# Shaping a nanobody against a bacterial SnoaL-like protein

The target is a SnoaL-like domain-containing protein from bacteria.

Target sequence: MTDEQLLGIWNTYQDAWADVPVGERERLLAASVAADVVYTNPLNEGQGLGNLVKHVGGFQVQFPGAHFRTNKLLVQHGQLLAEWTMFNRDGSEFLTAHSYARFNEQGLLVHLAGFWKT

Starting nanobody, numbered sequentially along the chain: QVQLVESGGGSVQAGGSLRLSCAASGVTGYNYRLGWFRQAPGKQREFVAAISLSSGITYYADSVKGRFTITRDNAKNTMYLQMDSLKPEDTAVYYCNAERIGGGWKVYDYWGQGTQVTVSS

Folding the sequences together gives this model.
């Protein structure tokens, strides 16, 4: 897949974290993330698309209306480094942080690692 | 190259409606968020609404939720902002925006010229 196509997969993944209906979240995550995904961040770790769907849904329960914007992005050799900002419902910035991700051979996100101070 | 041209601004009484259009030439592919920002005199530019071309997900500022609707006509590369139940505090210059996430550790922002919306009480 081209870098442009991989950027599109990342953007679809990012949109899944927004305040969207559960069915739409499931669709966006299934379109961007591998079934055997492994994910880690300072607050949680786990594996499997089903668990990730629950994790993302739980985020919206904890931070209603929050959403993300990618500020900077690099892709090379099926790997991704991103800087992103989490916004509160009212549009104020909550946190800017970084993620590493890896795509599988089908172009789906198979490893997701978030990094920020807690 | 990306070019954005707004239209549809004007004056309206409180409670009225307006529809803004943004003709977005040069927007190719799916790695854009298209949206609207506004700036009232003496205030900072603020986010109003956006639509992700990657997913179709729409985003709204709390102050406009339930009153404004962003849509896109893919065939015409045109984005719309339907503004209903307008209030005097919605008075501002409205700007069309395209944000493209690109490689090379950069984000590209493109802006239109702005269109005036005036809501009188």
């Amino acid at each position: 897949m081209t870098d442009e196509q991989l950027l599109g997969i990342w953007n679809t993944y990012q949109d899944a974290w927004a305040d969207v209906p559960v069915g739409e979240r499931e669709r966006l995550l299934a379109a961007s993330v591998a079934a055997d995904v492994v994910y880690t961040n300072p607050l949680n770790e786990g594996q499997g698309l089903g668990n990730l769907v629950k994790h993302v849904g739980g985020f919206q329960v904890q931070f209603p209306g929050a959403h993300f914007r990618t500020n900077k992005l690099l892709v090379q050799h099926g790997q991704l480094l991103a800087e992103w900002t989490m916004f509160n419902r009212d549009g104020s910035e909550f946190l800017t942080a970084h993620s590493y991700a890896r795509f599988n051979e089908q172009g789906l996100l198979v490893h997701l690692a978030g990094f920020w101070k807690t | 190259q990306v070019q954005l041209v707004e239209s549809g601004g004007g004056s309206v009484q409180a409670g009225g409606s307006l529809r803004l259009s943004c003709a977005a030439s040069g927007v190719t592919g799916y790695n854009y968020r298209l949206g609207w920002f506004r700036q009232a005199p003496g205030k900072q530019r603020e986010f109003v609404a956006a639509i992700s071309l990657s997913s179709g997900i729409t985003y709204y500022a709390d102050s406009v939720k339930g009153r404004f609707t962003i849509t896109r006509d893919n065939a015409k590369n045109t984005m719309y902002l339907q503004m209903d139940s307008l209030k005097p505090e919605d008075t501002a210059v409205y700007y069309c925006n395209a944000e493209r996430i690109g490689g090379g550790w950069k984000v590209y922002d493109y802006w239109g010229q702005g269109t005036q919306v005036t809501v009188s009480s």

All structures and binding effects here are computed predictions that have not been tested by experiment.

## CDR3 and the target's strands

The first step applies R100->K, G104->W, W105->I and D109->E to the starting nanobody, which serves as the template, meaning the best design so far. Following these substitutions, the binder is predicted to hold the target far less tightly. In the template, binder W105 lies across target K72, L73, L74, L81, A82 and E83, with a backbone hydrogen bond to L73. Isoleucine only grazes K72, although the new W104 takes over much of the patch. The binder also loses the salt bridges from R100 to target E4 and from D109 to target R69. The relocated tryptophan apparently cannot cover these combined losses.

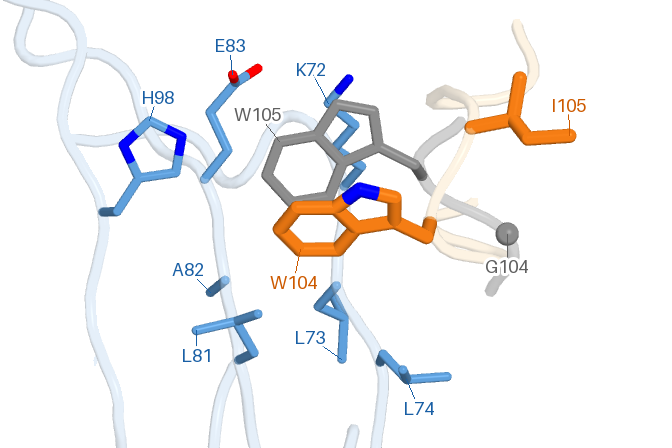
G104->W and W105->I near target L73, L74 and L81, with the old binder laid onto the new pose, old side chains in gray, new ones in orange and target residues in blue. Throughout, dashed lines are the polar contacts of just the one model drawn; the discussion ignores those that don't recur across predictions.

## The loops around target D15 and E4

For the variant with R33->I, S54->Y, Y59->I and I101->R, predicted affinity falls steeply. The template holds target D15 through a salt bridge from R33 and a hydrogen bond from Y59, and an isoleucine side chain can supply neither. Larger residues also replace binder S54, beside target N11, and binder I101, beside target T70 and L73. The variant has no reliable placement on the target, so lost bonds and crowding are only possible causes.

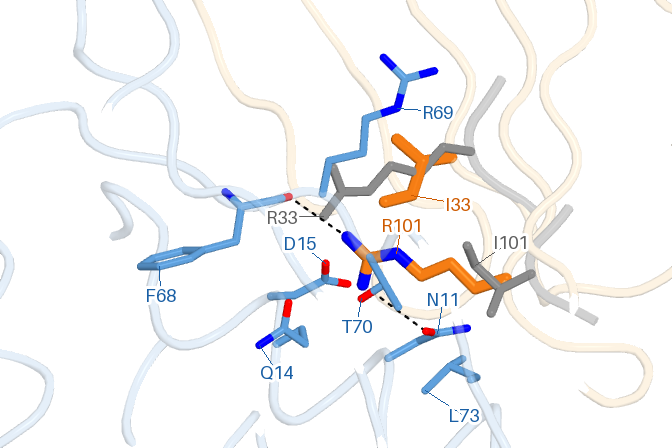
I101->R and R33->I with target D15, F68, T70 and L73.

Computationally, the binder carrying S52->T alone compares very unfavorably with the template. Binder S52 hydrogen-bonds to target D15. Threonine keeps the hydroxyl and adds just a methyl group, yet no convincing complex emerges. This suggests very little spare room around the serine.

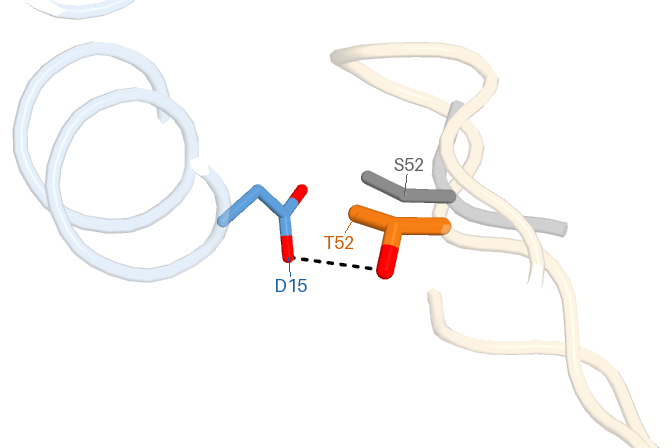
S52->T beside target D15.

With R100->E, the binder is expected to associate with the target about as readily as the template, and the substitution is not kept. The salt bridge to target E4 disappears, and the glutamate finds no lasting partner. Since even reversing the charge is tolerated, that bridge probably contributes little, as is common for ion pairs exposed to water.

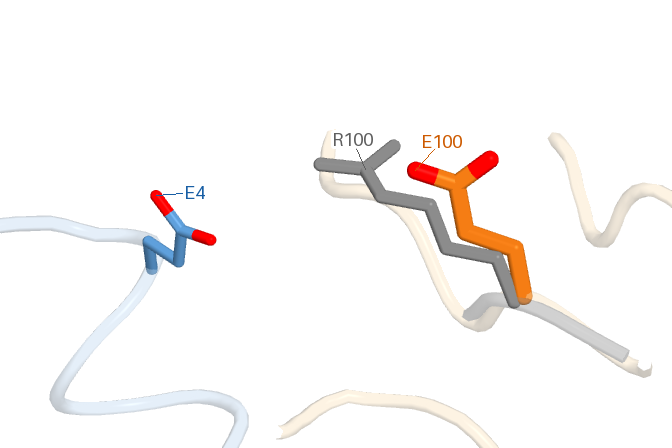
R100->E beside target E4.

The next step evaluates N31->L with S55->N, and modeled binding is much weaker. Binder N31 hydrogen-bonds to target E4 and N11 and to the backbone at E4 and G8, a role that leucine's hydrocarbon side chain cannot fill. Binder S55 bonds to target D15, where the longer asparagine may fit poorly. The variant's position is uncertain, and either substitution could be responsible.

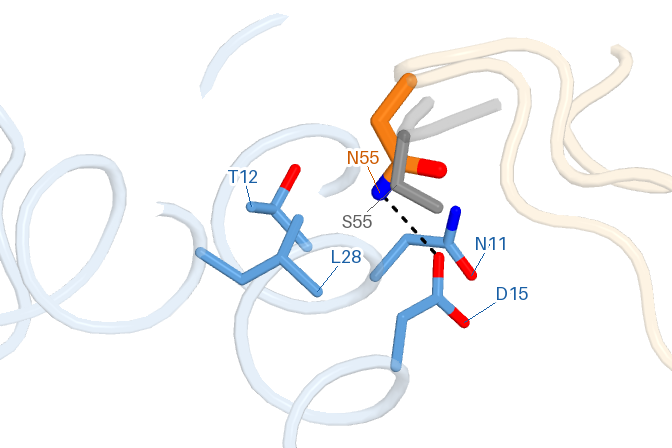
S55->N among target N11, T12, D15 and L28.

S52->R on the binder sends predicted binding sharply down. Arginine could in principle replace the serine's hydrogen bond to target D15 with a salt bridge, but the binder finds no dependable pose. As with threonine, size seems to be the obstacle, and a complementary charge does not overcome it.

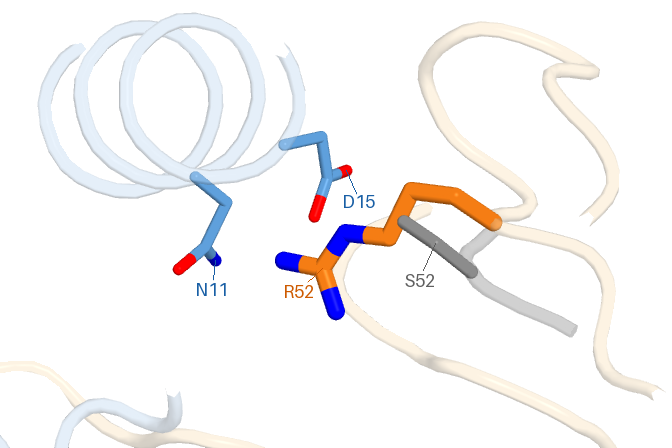
S52->R with target N11 and D15.

Following R33->K, the binder is expected to bind about as tightly as the template, which stays unchanged. The arginine forms a salt bridge with target D15 and a hydrogen bond to the backbone of target F68, whereas lysine only brushes those residues. The arginine's particular bonds therefore look dispensable.

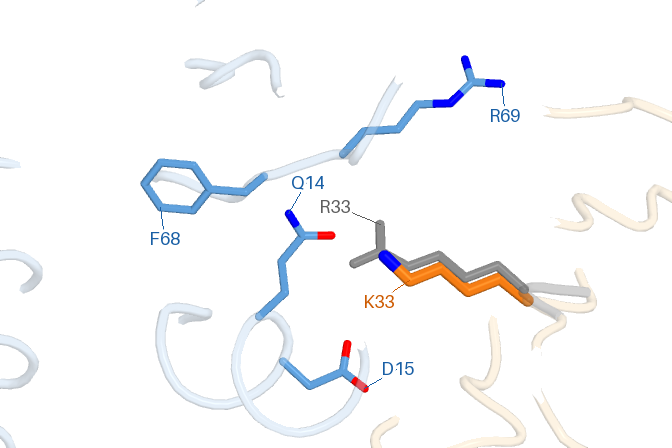
R33->K with target Q14, D15, F68 and R69.

## Between the target's N11 helix and R69 strand

For the I101->K variant, predicted affinity rises, and it becomes the template. Isoleucine rests on target T70 and L73, while the longer, more flexible lysine reaches target N11. Nearby, binder S54 trades its N11 contact for a hydrogen bond to target D15. Binder R33 loses its salt bridge to D15 and sits close to the like-charged target R69. These mixed changes do not clearly explain the gain.

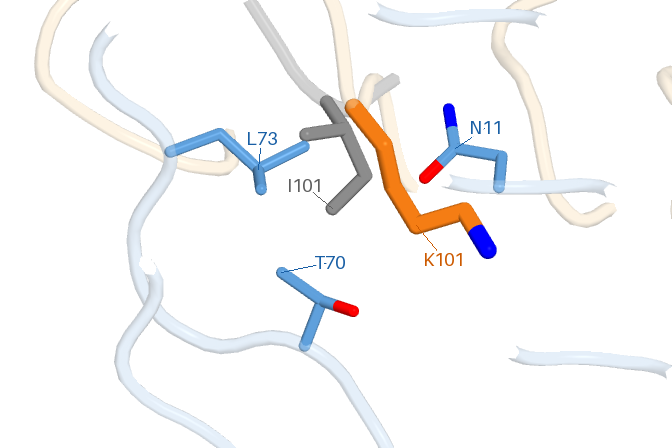
I101->K with target N11, T70 and L73.

In the computed comparison, the binder carrying S55->T, I57->Q, Y59->W and E99->D fares far worse than the template. Binder I57 normally nestles against target D15, V20, E24 and L28, a partly hydrophobic patch that may suit glutamine less well. Binder S55 and Y59 both hydrogen-bond to D15, and the substitutions add bulk at both positions while removing the tyrosine hydroxyl. Aspartate also shortens the side chain that pairs with target R69. With no trustworthy complex, the causes cannot be separated.

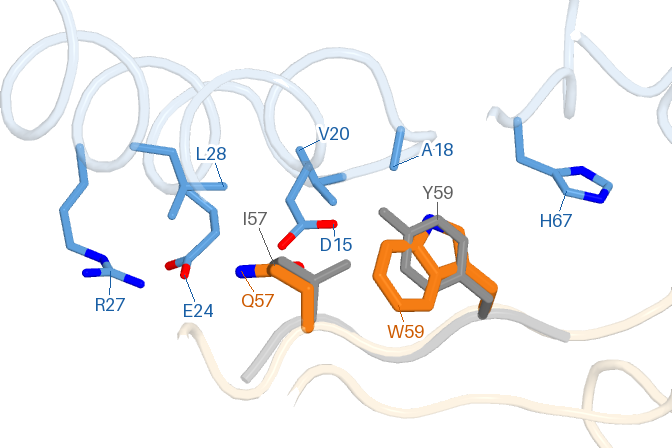
I57->Q and Y59->W near target D15, V20, L28 and H67, with the variant laid onto the template's pose.

The E99->Y variant is predicted to associate with the target far less readily than the template. Tyrosine still lies against target R69 and adds a hydrogen bond to the backbone of target T70, but it gives up the salt bridge. Binder R33 regains its bridge to target D15, while binder S54 turns from D15 to target N11. The lost charge or the ring's bulk may be costly in this template, although the contacts do not settle which.

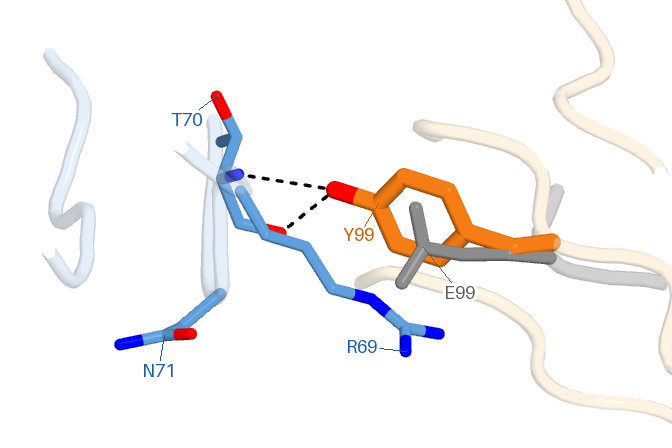
E99->Y with target R69, T70 and N71.

Evaluated together, R33->Y and S54->K give stronger predicted binding, and both enter the template. Binder R33 had been close to the positive target R69. The neutral tyrosine instead lies against target N11 and D15 and hydrogen-bonds to Q14 and D15. Binder position 54 exchanges its D15 bond for contact with target G8. Elsewhere, binder K101 gains a bond to the backbone of target T70, and binder D109 loses its bridge to R69. Relief of charge repulsion and the tyrosine's new bonds are plausible reasons for the gain, but neither substitution is tested alone.

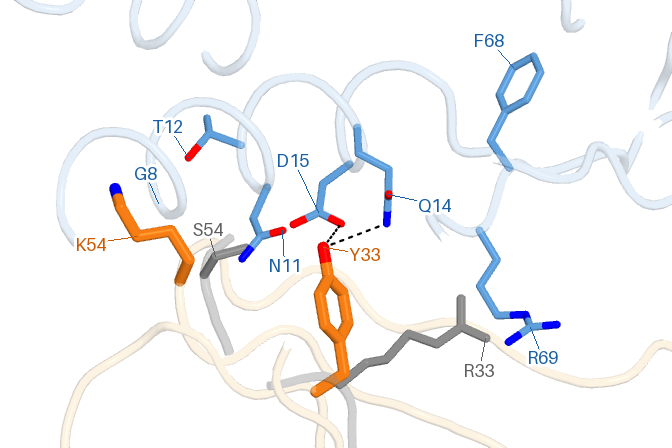
R33->Y and S54->K with target G8, N11, Q14, D15 and R69.

Placing Y30->I, N31->I, S55->N and K106->S on the binder brings modeled binding far below that of the template. Binder Y30 touches target G8, while binder K106 makes only glancing contact with target L73. The variant cannot be placed with confidence. Disturbing the hydrogen bonds from binder N31 and S55 to the target helix is again a likely cause, though the other substitutions may contribute.

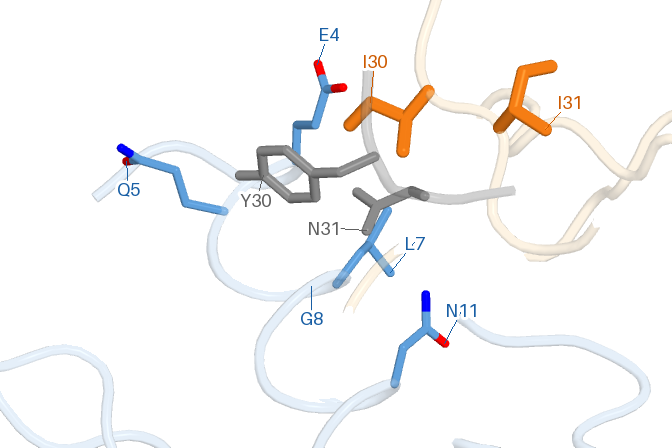
N31->I and Y30->I near target E4, L7, G8 and N11, with the variant laid onto the template's pose.

Following K54->S, E99->N, K101->I and D109->N, the binder is predicted to bind more tightly and becomes the template. Positions 54 and 101 return to their starting residues, with binder S54 against target N11 and binder I101 spanning target N11, T70 and L73. Binder E99 and D109 had no stable target partners in the outgoing template. Now N99 hydrogen-bonds to target R69, while N109 remains free. The gain comes despite losing the backbone bond from binder W105 to target L73 and a salt bridge from binder K65 to target D19. Replacing idle acids with neutral amides may help, but their share cannot be separated from that of the reversions.

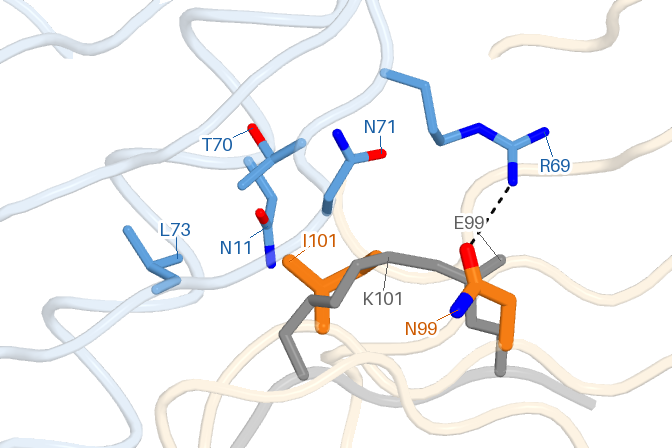
K101->I and E99->N with target N11, R69, T70 and L73.

## The target's helical face, from E4 to L28

For the variant with N31->I and I101->F, computed affinity drops far below that of the template. Binder position 31 loses its hydrogen bonds to target E4, G8 and N11, and the phenylalanine meets target L7 and L73, leaving N11 and T70. The whole binder shifts, and its I57 comes away from target D15. New contacts, such as binder Y32 with target L7, do not appear to compensate. N31 may help fix the binder's orientation, although the larger ring could also drive the shift.

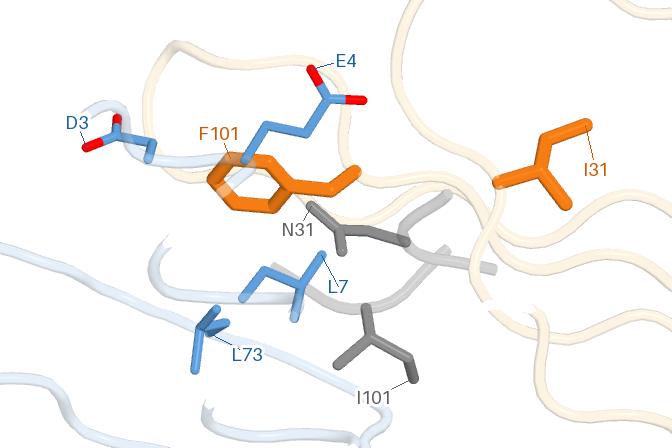
I101->F and N31->I near target E4, L7 and L73, with the old binder laid onto the new pose.

Computationally, the binder carrying I57->T and N99->M binds much less favorably than the template. The smaller, more polar threonine keeps contact with target D15 but no longer reaches V20, E24 or L28. Methionine leans on target R69 without the asparagine's hydrogen bond, and binder N31 loses its bond to target N11. Reduced hydrophobic contact and lost polar bonds could both matter.

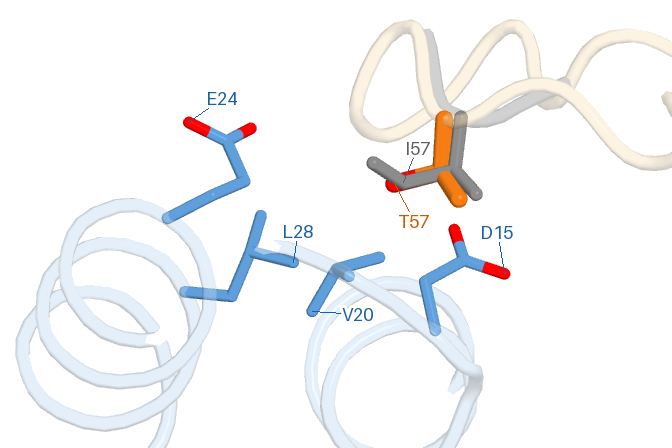
I57->T with target D15, V20, E24 and L28.

With S52->H and S54->D, the binder is expected to associate far less readily than the template. No well-defined complex results. Histidine puts a ring where the small binder S52 bonds to target D15, and aspartate, replacing the serine beside target N11, brings a negative charge near that same acid. Crowding and repulsion are both reasonable inferences.

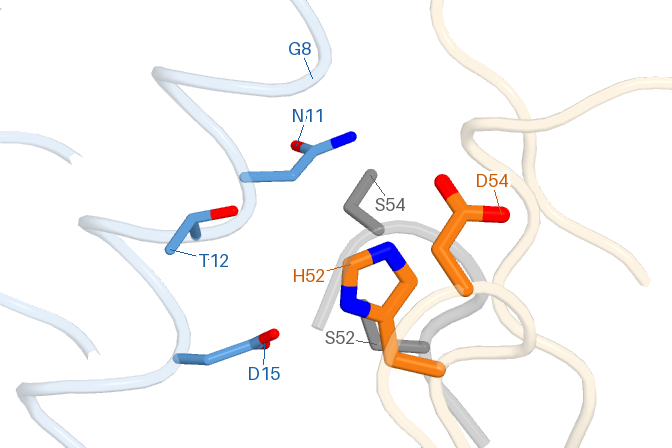
S52->H and S54->D with target G8, N11, T12 and D15.

When S52->Y and K106->Y are evaluated together, predicted binding is again much weaker. Binder K106 only skims target N71 and K72, whereas binder S52 bonds directly to target D15. The variant's pose is unresolved and a cost at position 106 cannot be excluded, but the result matches every other enlargement of S52.

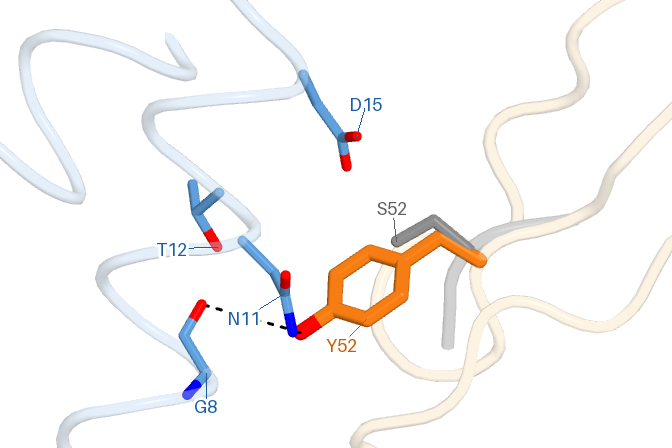
S52->Y with target G8, N11, T12 and D15.

## The whole interface

The best design overall differs from the start by R33->Y, E99->N and D109->N. It is predicted to bind far better than the starting nanobody, and its interface is modeled with confidence.

Final sequence: QVQLVESGGGSVQAGGSLRLSCAASGVTGYNYYLGWFRQAPGKQREFVAAISLSSGITYYADSVKGRFTITRDNAKNTMYLQMDSLKPEDTAVYYCNANRIGGGWKVYNYWGQGTQVTVSS

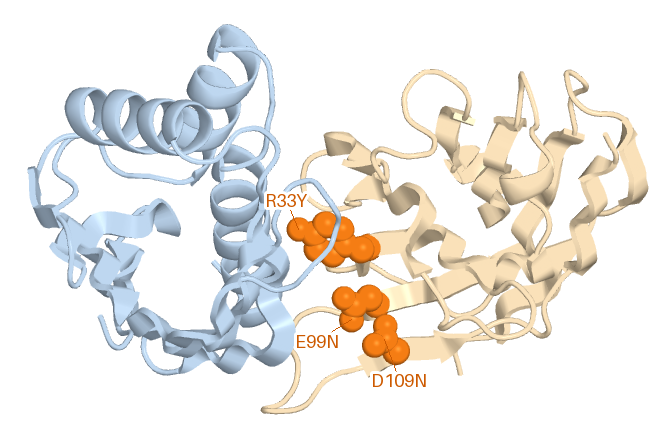
The final complex, with the target in pale blue, the binder in pale orange and the side chains that differ from the start as orange spheres.

The predictions favor a binder that surrounds target D15 with neutral hydroxyl groups, supplied here by Y33, S52, S55 and Y59. The clearest requirement is a small serine at binder position 52, where even threonine is poorly tolerated. They also favor compact amides at binder N31, facing target E4, G8 and N11, and at binder N99, facing target R69.

Around this polar center, the favored design uses hydrophobic side chains: I57 against target V20 and L28, W105 across target L73, L74 and L81, and I101 between helix and strand, where lysine can also serve. Support for most of these choices comes from grouped substitutions, so their individual weights remain uncertain.

The predictions argue against enlarging binder S52 or placing tyrosine at position 99. More tentatively, they disfavor hydrophobic residues at 31, larger residues at 55, polar residues at 57, and replacing Y59 or W105. Salt bridges need not be preserved for their own sake, since the starting ones from binder positions 33, 99, 100 and 109 are all absent from the design with the best predicted binding.